Q: What surface of the target does this binder cover? The target is ammonia monooxygenase from Pseudomonadota, possibly just one domain of it, and the design is a 94-residue minibinder.

Target sequence: MGRLSSILRNGSDGRLTWWCPGCNHSHQILTGDGEGPRWGWNGSVDKPTFTPSVLVTWKEPSDDPALAGDEQHDINRVCHSFVVDGQMQMLGDCTHPLAGQTVPIPDWPYAEGEWRDG

Starting binder: LKLRLIVAGPSPDEGVWVAILRKGNWVYLLRIYFKPDGSAELKVFQRNLAGKPAPWHPASEETARRVLEEVRRDPELIRKILEEFRKKGFKGLQ

Backbone model:
Amino acid sequence: MGRLSSILRNGSDGRLTWWCPGCNHSHQILTGDGEGPRWGWNGSVDKPTFTPSVLVTWKEPSDDPALAGDEQHDINRVCHSFVVDGQMQMLGDCTHPLAGQTVPIPDWPYAEGEWRDG
Amino acid sequence: LKLRLIVAGPSPDEGVWVAILRKGNWVYLLRIYFKPDGSAELKVFQRNLAGKPAPWHPASEETARRVLEEVRRDPELIRKILEEFRKKGFKGLQ
């Protein structure tokens, strides 16, 4: 990932990546022309606005090791936000504790080379 | 650092077993779907324990491949996983 600002990273094919404090994980979108869903971007690296809203869903295994293999016990997770002027406006359908709150996109929490997917 | 076994065992789903592995602040859940034909499919989930525990997230294809290769190259880790499975009733395809 390339560094655009303290809060925003980029990748190939117009990819933009930031840290979500509600999910404690990265979120990403594709911008510009290309295949797949694309977001509008105001071009600001310090106070980004993306359009439309950003919806991230996944299935989280149970924290109980005895149930972690059972898909019926997976927890459905939702993070749904508007990203406006460097703020995440968390919608009420978020499953994390920041639901309904507006928070700034935090500084990327890892030094260069310190974070990787896995 | 090497992957280390934390816990391994069955799930309520028939034929589904798990192994939870740790390497530094990263924790991986291997969800293993044993099929009747002797093959297995795996899903890999990850979490990072730096600071506060994070929820499980699906691992990327690249991360899953990297974790599984590290397991494949560690016969002692494989032995420990299989020993825990055997102790907890694993019969393979029986």

A: It covers the target's stretch from W58 to D74, which is rich in acidic residues, along with H25 and the tail from R116 to G118. The structures and every effect on binding come from computer prediction, with nothing measured. Each step is compared with the reference, meaning the best design so far.

Q: The binder's loop residue P58 rests against the target's W58. After changing P to W at position 58, how well does it bind?

A: Probably far less well than before. No reliable pose emerges, but proline may supply a loop shape and a compact fit that tryptophan cannot.

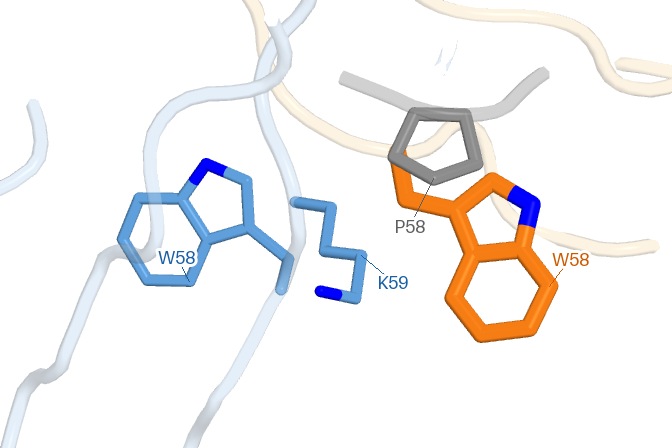
P to W at binder position 58, with the old side chain gray, the new one orange, and target W58 and K59 blue. Dashes in these pictures mark polar contacts in a single prediction; the description keeps to bonds found in a majority of the models.

Q: The binder's neighbouring H57 lies against target H25 and W58. Does H to S at position 57 damage the interface?

A: Yes, binding likely suffers. The variant's placement is uncertain; serine is presumably too small to span the two target rings.

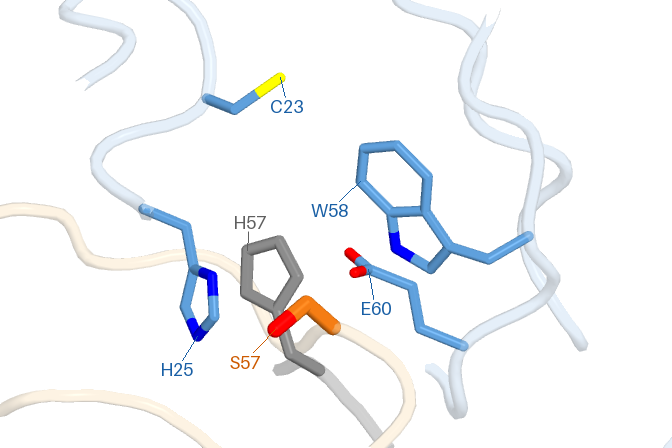
H to S at position 57, beside target C23, H25, W58 and E60.

Q: Back at the proline that meets target W58, is P to E at position 58 favourable or unfavourable?

A: Strongly unfavourable in the prediction, with no dependable contacts to read. Since an aromatic and an acidic replacement both lose, proline's own ring and restricted backbone probably matter.

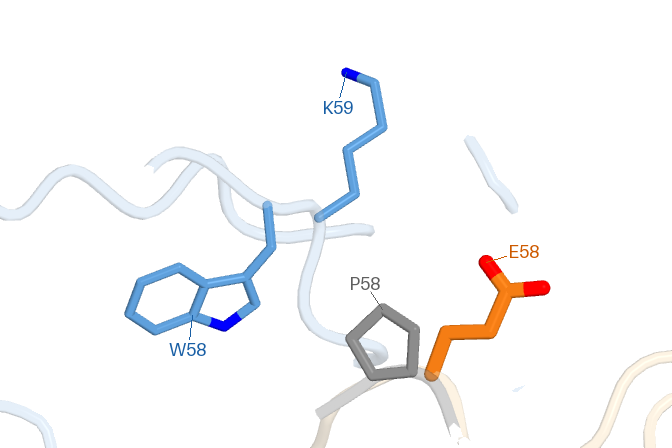
P to E at position 58, overlaid on the earlier pose, with target W58 and K59.

Q: Y33, on the binder's third strand, touches target E71 and hydrogen-bonds to it. Does Y to I at position 33 give tighter binding than the reference?

A: No, weaker binding is expected. The pose is unresolved, though isoleucine lacks both the reach and the hydroxyl that seem to suit this carboxylate.

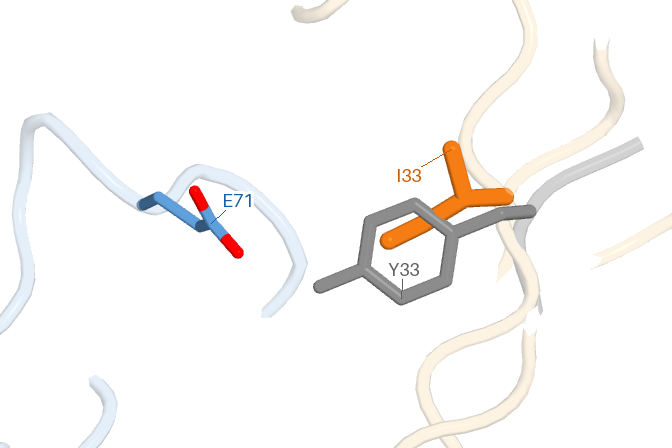
Y to I at position 33, next to target E71.

Q: In the binder's first helix, T63 hydrogen-bonds to the backbone of target D117 and touches G118. How is binding affected by T to W at position 63?

A: Negatively, by prediction. The complex cannot be placed with confidence, but tryptophan removes the hydroxyl and may crowd the target's tail.

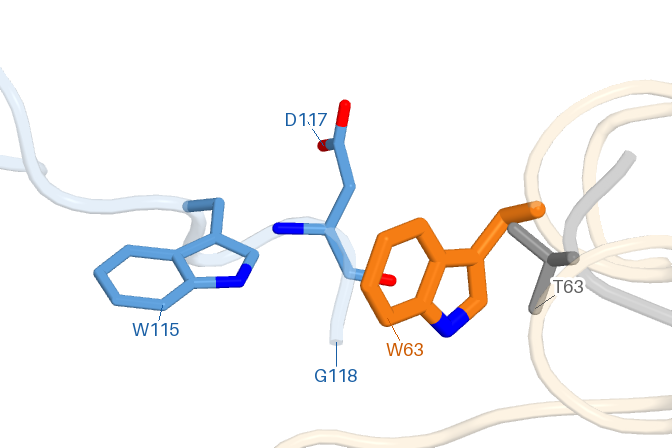
T to W at position 63, near target W115, D117 and G118.

Q: Is H to F at position 57 an upgrade, given that the histidine sits against target H25 and W58?

A: No, a predicted downgrade, without a trustworthy pose. A ring alone seems insufficient, so histidine's polar nitrogens or its smaller size may count.

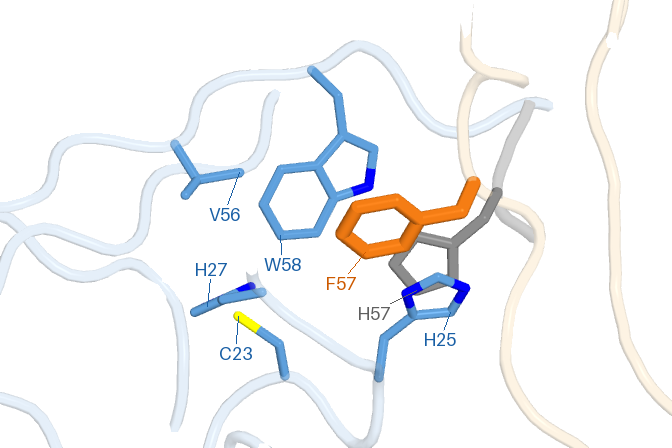
H to F at position 57, among target C23, H25, H27, V56 and W58.

Q: G51, in a binder loop, has no steady contact with the target. How well does the design bind after G to F at position 51?

A: Probably far better than before, and this becomes the reference. The new ring nestles against target W19, N24, P109 and Y110. Binder N48 also gains a hydrogen bond to target Y110, while binder T63 loses its contact with target G118. The likely benefit is that phenylalanine covers a largely hydrophobic patch that glycine leaves bare.

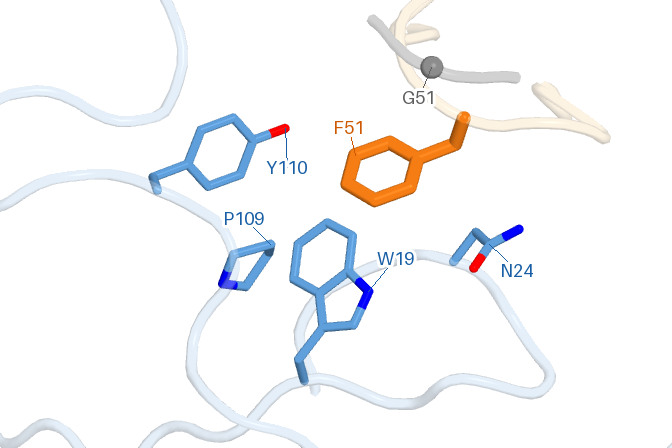
G to F at position 51, with target W19, N24, P109 and Y110.

Q: With that ring now against target W19, N24, P109 and Y110, does F to T at position 51 harm the interface?

A: Yes, binding likely suffers badly. No clear arrangement is predicted, and a short, polar threonine probably cannot cover the same patch.

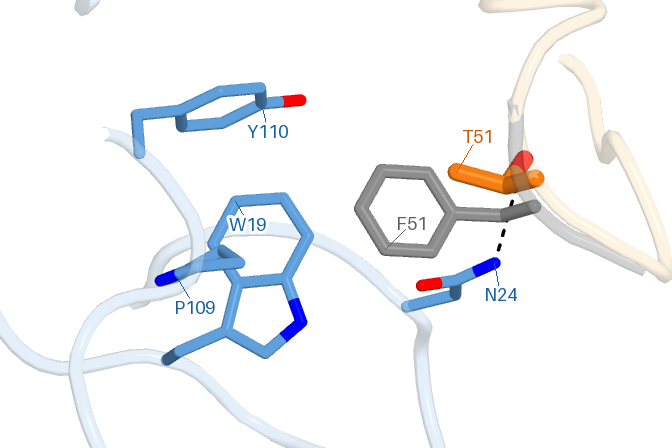
F to T at position 51, facing target W19, N24, P109 and Y110.

Q: The binder's loop residue S11 touches target G69. Is S to T at position 11 favourable or unfavourable?

A: Very unfavourable, as computed. The extra methyl group might crowd a close approach to the target's backbone, but with the pose in doubt, contacts do not explain so large a loss.

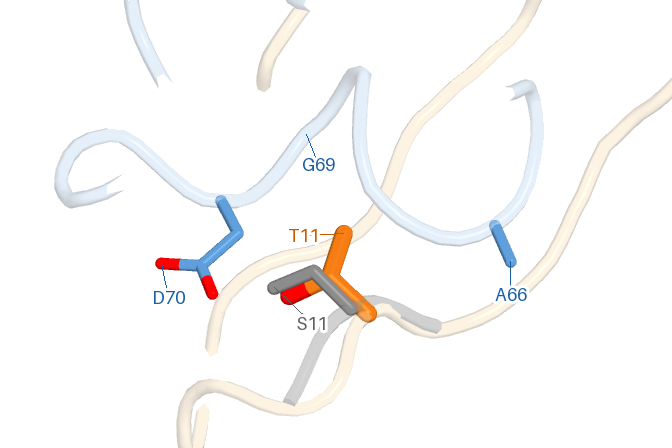
S to T at position 11, near target A66, G69 and D70.

Q: P55, in a binder loop, only grazes target C23, N24 and E60. Does the variant with P to F at position 55 bind more tightly than the reference?

A: Yes, more tightly in the prediction, so it is carried forward along with F51. The ring meets target C23, W58, E60, R77 and H96, probably filling space that proline leaves open. Elsewhere, binder S11 gains a hydrogen bond to the backbone of target D70, binder W26 touches target G118, and binder R31 forms a salt bridge with target E71. In exchange, binder Y33 lets go of that glutamate, and binder L29 leaves target A68.

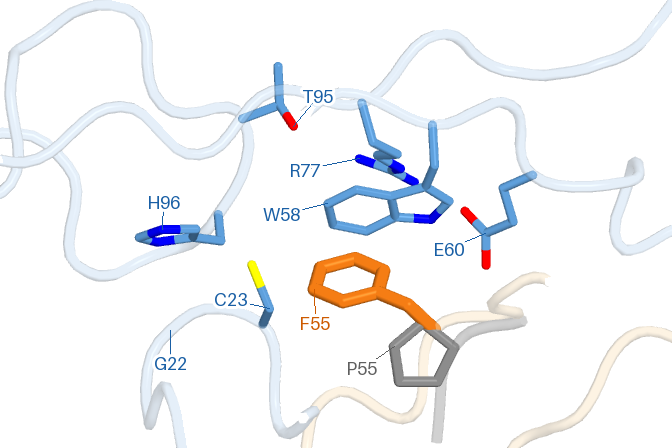
P to F at position 55, among target C23, W58, E60, R77 and H96.

Q: Binder H57 now hydrogen-bonds to the backbone of target C23, besides touching H25 and W58. What does H to N at position 57 do to binding?

A: It is predicted to weaken it greatly, and no settled pose appears. Asparagine can mimic some of histidine's hydrogen bonding, so the loss suggests that the ring is needed too.

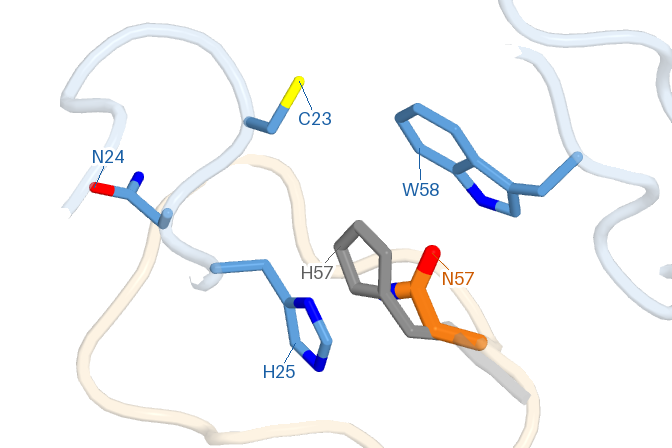
H to N at position 57, overlaid on the earlier pose, with target C23, N24, H25 and W58.

Q: The binder's loop residue W56 lies on target E60 and P61, and its backbone hydrogen-bonds to target W58 and E60. Is W to H at position 56 an upgrade?

A: No, a large downgrade is expected, and the new contacts are uncertain. Histidine could make the same backbone bonds in principle, which points to tryptophan's broad face as the missing piece.

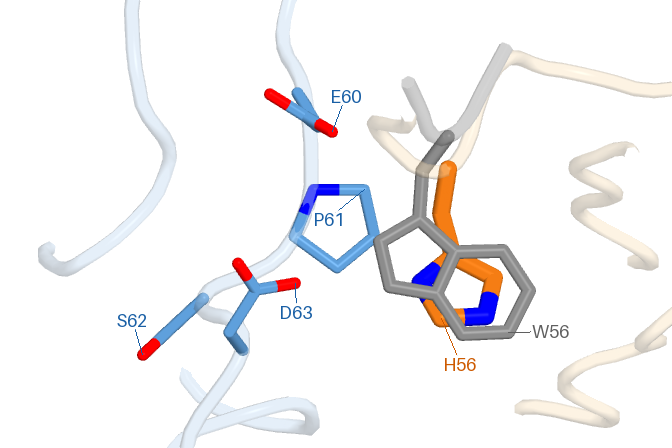
W to H at position 56, overlaid on the earlier pose, with target E60, P61, S62 and D63.

Q: Q46, on the binder's fourth strand, hydrogen-bonds to target H25 and to the backbone of target D117 and G118. How does binding fare after Q to H at position 46?

A: Probably better than before, so H46 joins F51 and F55 in the reference. Histidine keeps the bond to target H25 and trades those backbone bonds for packing against D117. Binder T63 shifts its packing from target G118 to D117, binder I20 touches target P65, and binder R31 loses its salt bridge to target E71. A flat, less flexible side chain may fit better here while still offering a hydrogen bond.

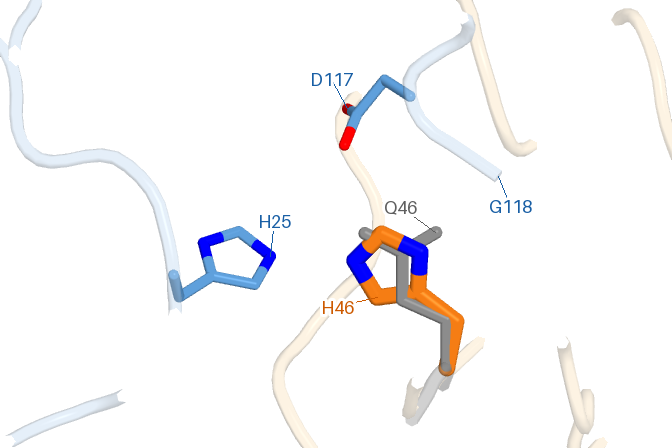
Q to H at position 46, beside target H25, D117 and G118.

Q: Binder H57 still bonds to the backbone of target C23 and leans on H25 and W58. Does H to T at position 57 damage the interface?

A: Yes, binding likely suffers severely, and the model offers no firm placement. Serine, phenylalanine, asparagine and threonine all fall short, suggesting that the site needs a ring and polarity together.

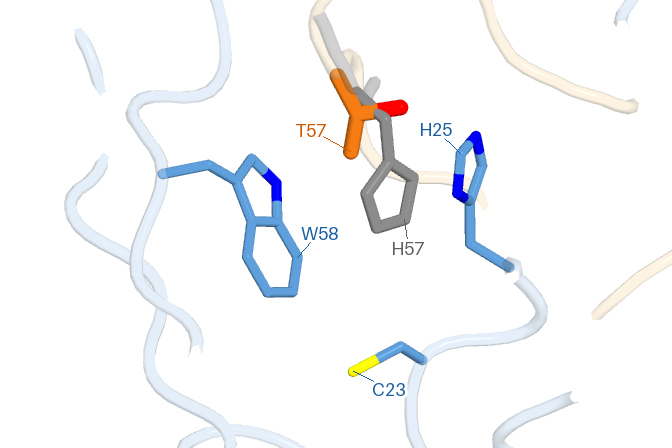
H to T at position 57, overlaid on the earlier pose, with target C23, H25 and W58.

Q: R31, on the binder's third strand, forms a salt bridge with target D74, hydrogen-bonds to the backbone of A68 and touches G69. Is R to Y at position 31 favourable or unfavourable?

A: Predicted to be highly unfavourable. There is no reliable structure to inspect, but tyrosine gives up a positive charge that probably suits this acidic stretch.

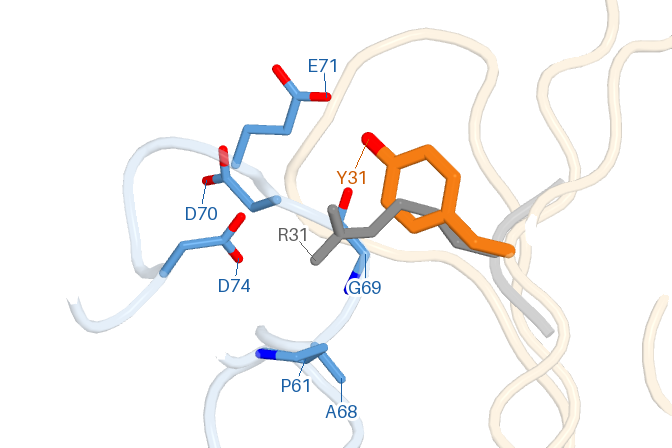
R to Y at position 31, overlaid on the earlier pose, with target A68, G69, E71 and D74.

Q: Binder F51 covers target W19, N24, P109 and Y110. With F to N at position 51, does the design bind more tightly than the reference?

A: No, far less tightly, as modelled. The pose shifts, and the asparagine instead touches target W58 and hydrogen-bonds to the backbone of K59. Binder W26, H46 and N48 lose their respective contacts with target G118, D117 and Y110. Taken with glycine and threonine, this suggests that a large hydrophobic ring anchors the loop.

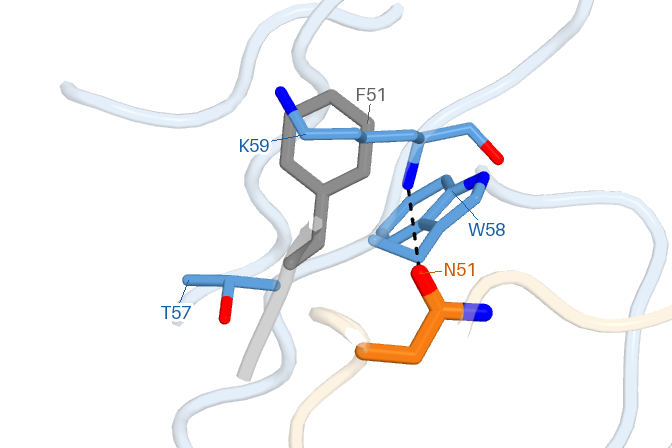
F to N at position 51, with the old binder overlaid on the new pose near target T57, W58 and K59.

Q: The binder's loop residue P53 rests on target P97, and its backbone hydrogen-bonds to target N24. How is binding affected by P to S at position 53?

A: Very negatively, the prediction says. Serine merely brushes target N24, binder F51 slips off target Y110, and binder I20 leaves target P65. Proline probably holds the loop in a shape that presents the nearby phenylalanine to its patch.

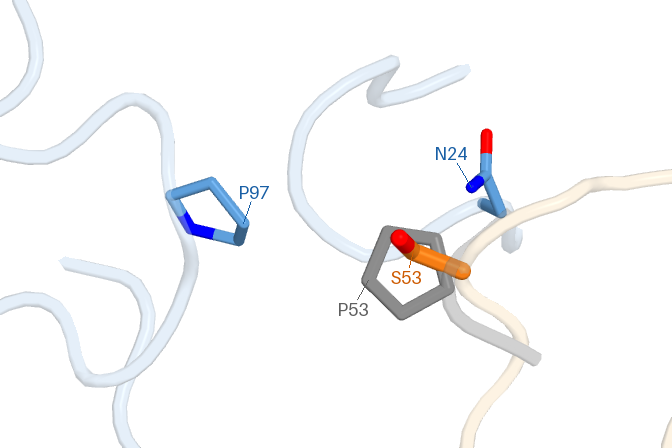
P to S at position 53, with target N24 and P97.

Q: R66, in the binder's first helix, touches target R116 and hydrogen-bonds to the backbone of G118. Is R to P at position 66 an upgrade?

A: No, more of a sidegrade in predicted binding, so the reference keeps arginine. Proline still touches target R116 but lacks the hydrogen bond. Binder W26 moves from target G118 to Y110, binder H46 picks up target W115, and binder T63 stops packing on target D117. These gains and losses may cancel, and removing a positive charge beside a target arginine could offset proline's usual cost in a helix.

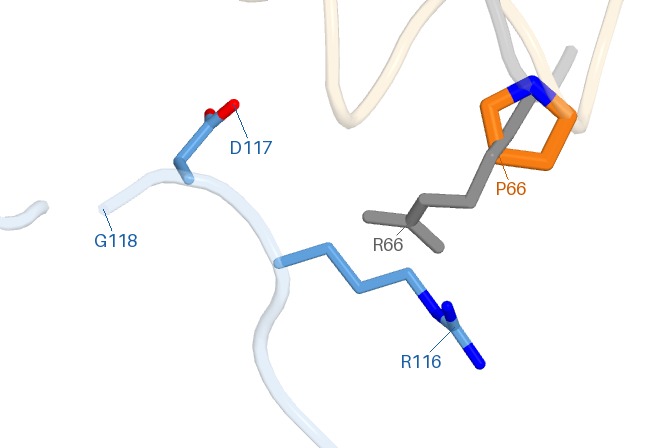
R to P at position 66, near target R116, D117 and G118.

Q: Binder F55 sits among target C23, W58, E60, R77 and H96. After F to H at position 55, how well does the design bind?

A: Probably less well than before. Histidine hydrogen-bonds to target E60 and R77 but packs only against E60. Binder P12 and P53 lose contact with target D70 and P97 respectively, and binder R66 loses its bond to target G118. The new polar bonds apparently do not repay the loss of phenylalanine's wider packing.

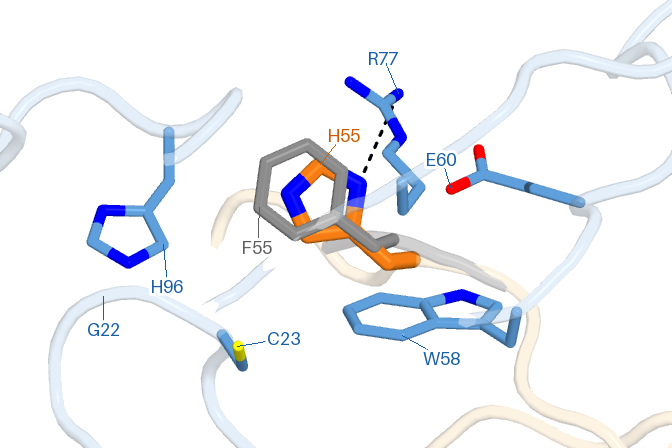
F to H at position 55, among target C23, W58, E60, R77 and H96.

Q: Which design ranks best overall?

A: The one combining Q to H at position 46, G to F at position 51 and P to F at position 55. It is predicted to bind far better than the start, and its interface is modelled with confidence.

Its sequence is: LKLRLIVAGPSPDEGVWVAILRKGNWVYLLRIYFKPDGSAELKVFHRNLAFKPAFWHPASEETARRVLEEVRRDPELIRKILEEFRKKGFKGLQ

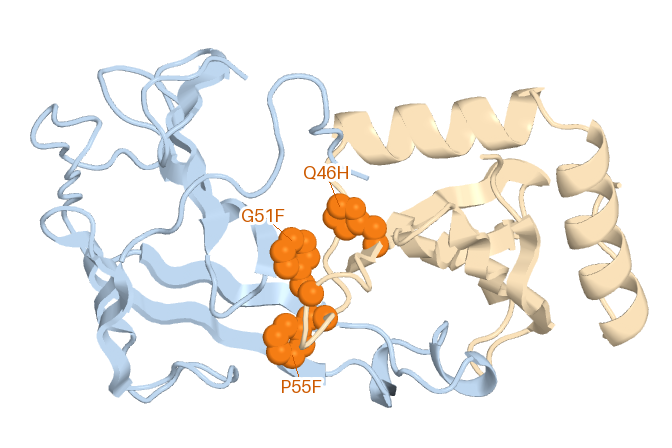
The whole final complex, with the target pale blue, the binder pale orange and the side chains that differ from the start as orange spheres.

Q: What does this target want from a binder?

A: The predictions favour a well-shaped, ring-rich loop across binder positions 51 to 58. Phenylalanine suits position 51, against target W19, P109 and Y110, and position 55, against target C23, W58 and H96. Tryptophan at 56 covers target E60 and P61. Histidine at 57 packs against target H25 and W58 while bonding to the backbone of C23. Prolines at 53 and 58 add contacts and probably keep those rings in place.

Around that loop, they favour histidine at 46 beside target H25 and D117, arginine at 31 facing target D74, and a small serine at 11 next to target G69. In the starting design, tyrosine at 33 is preferred to isoleucine, and threonine at 63 to tryptophan. Position 66 appears more forgiving, though the only evidence is proline.

The predictions argue against shrinking the loop's aromatic side chains, replacing its prolines at 53 and 58, removing the charge at 31, or adding bulk at 11 and 63. They also distinguish between rings, preferring nonpolar phenylalanine to histidine at 55 and the reverse at 57.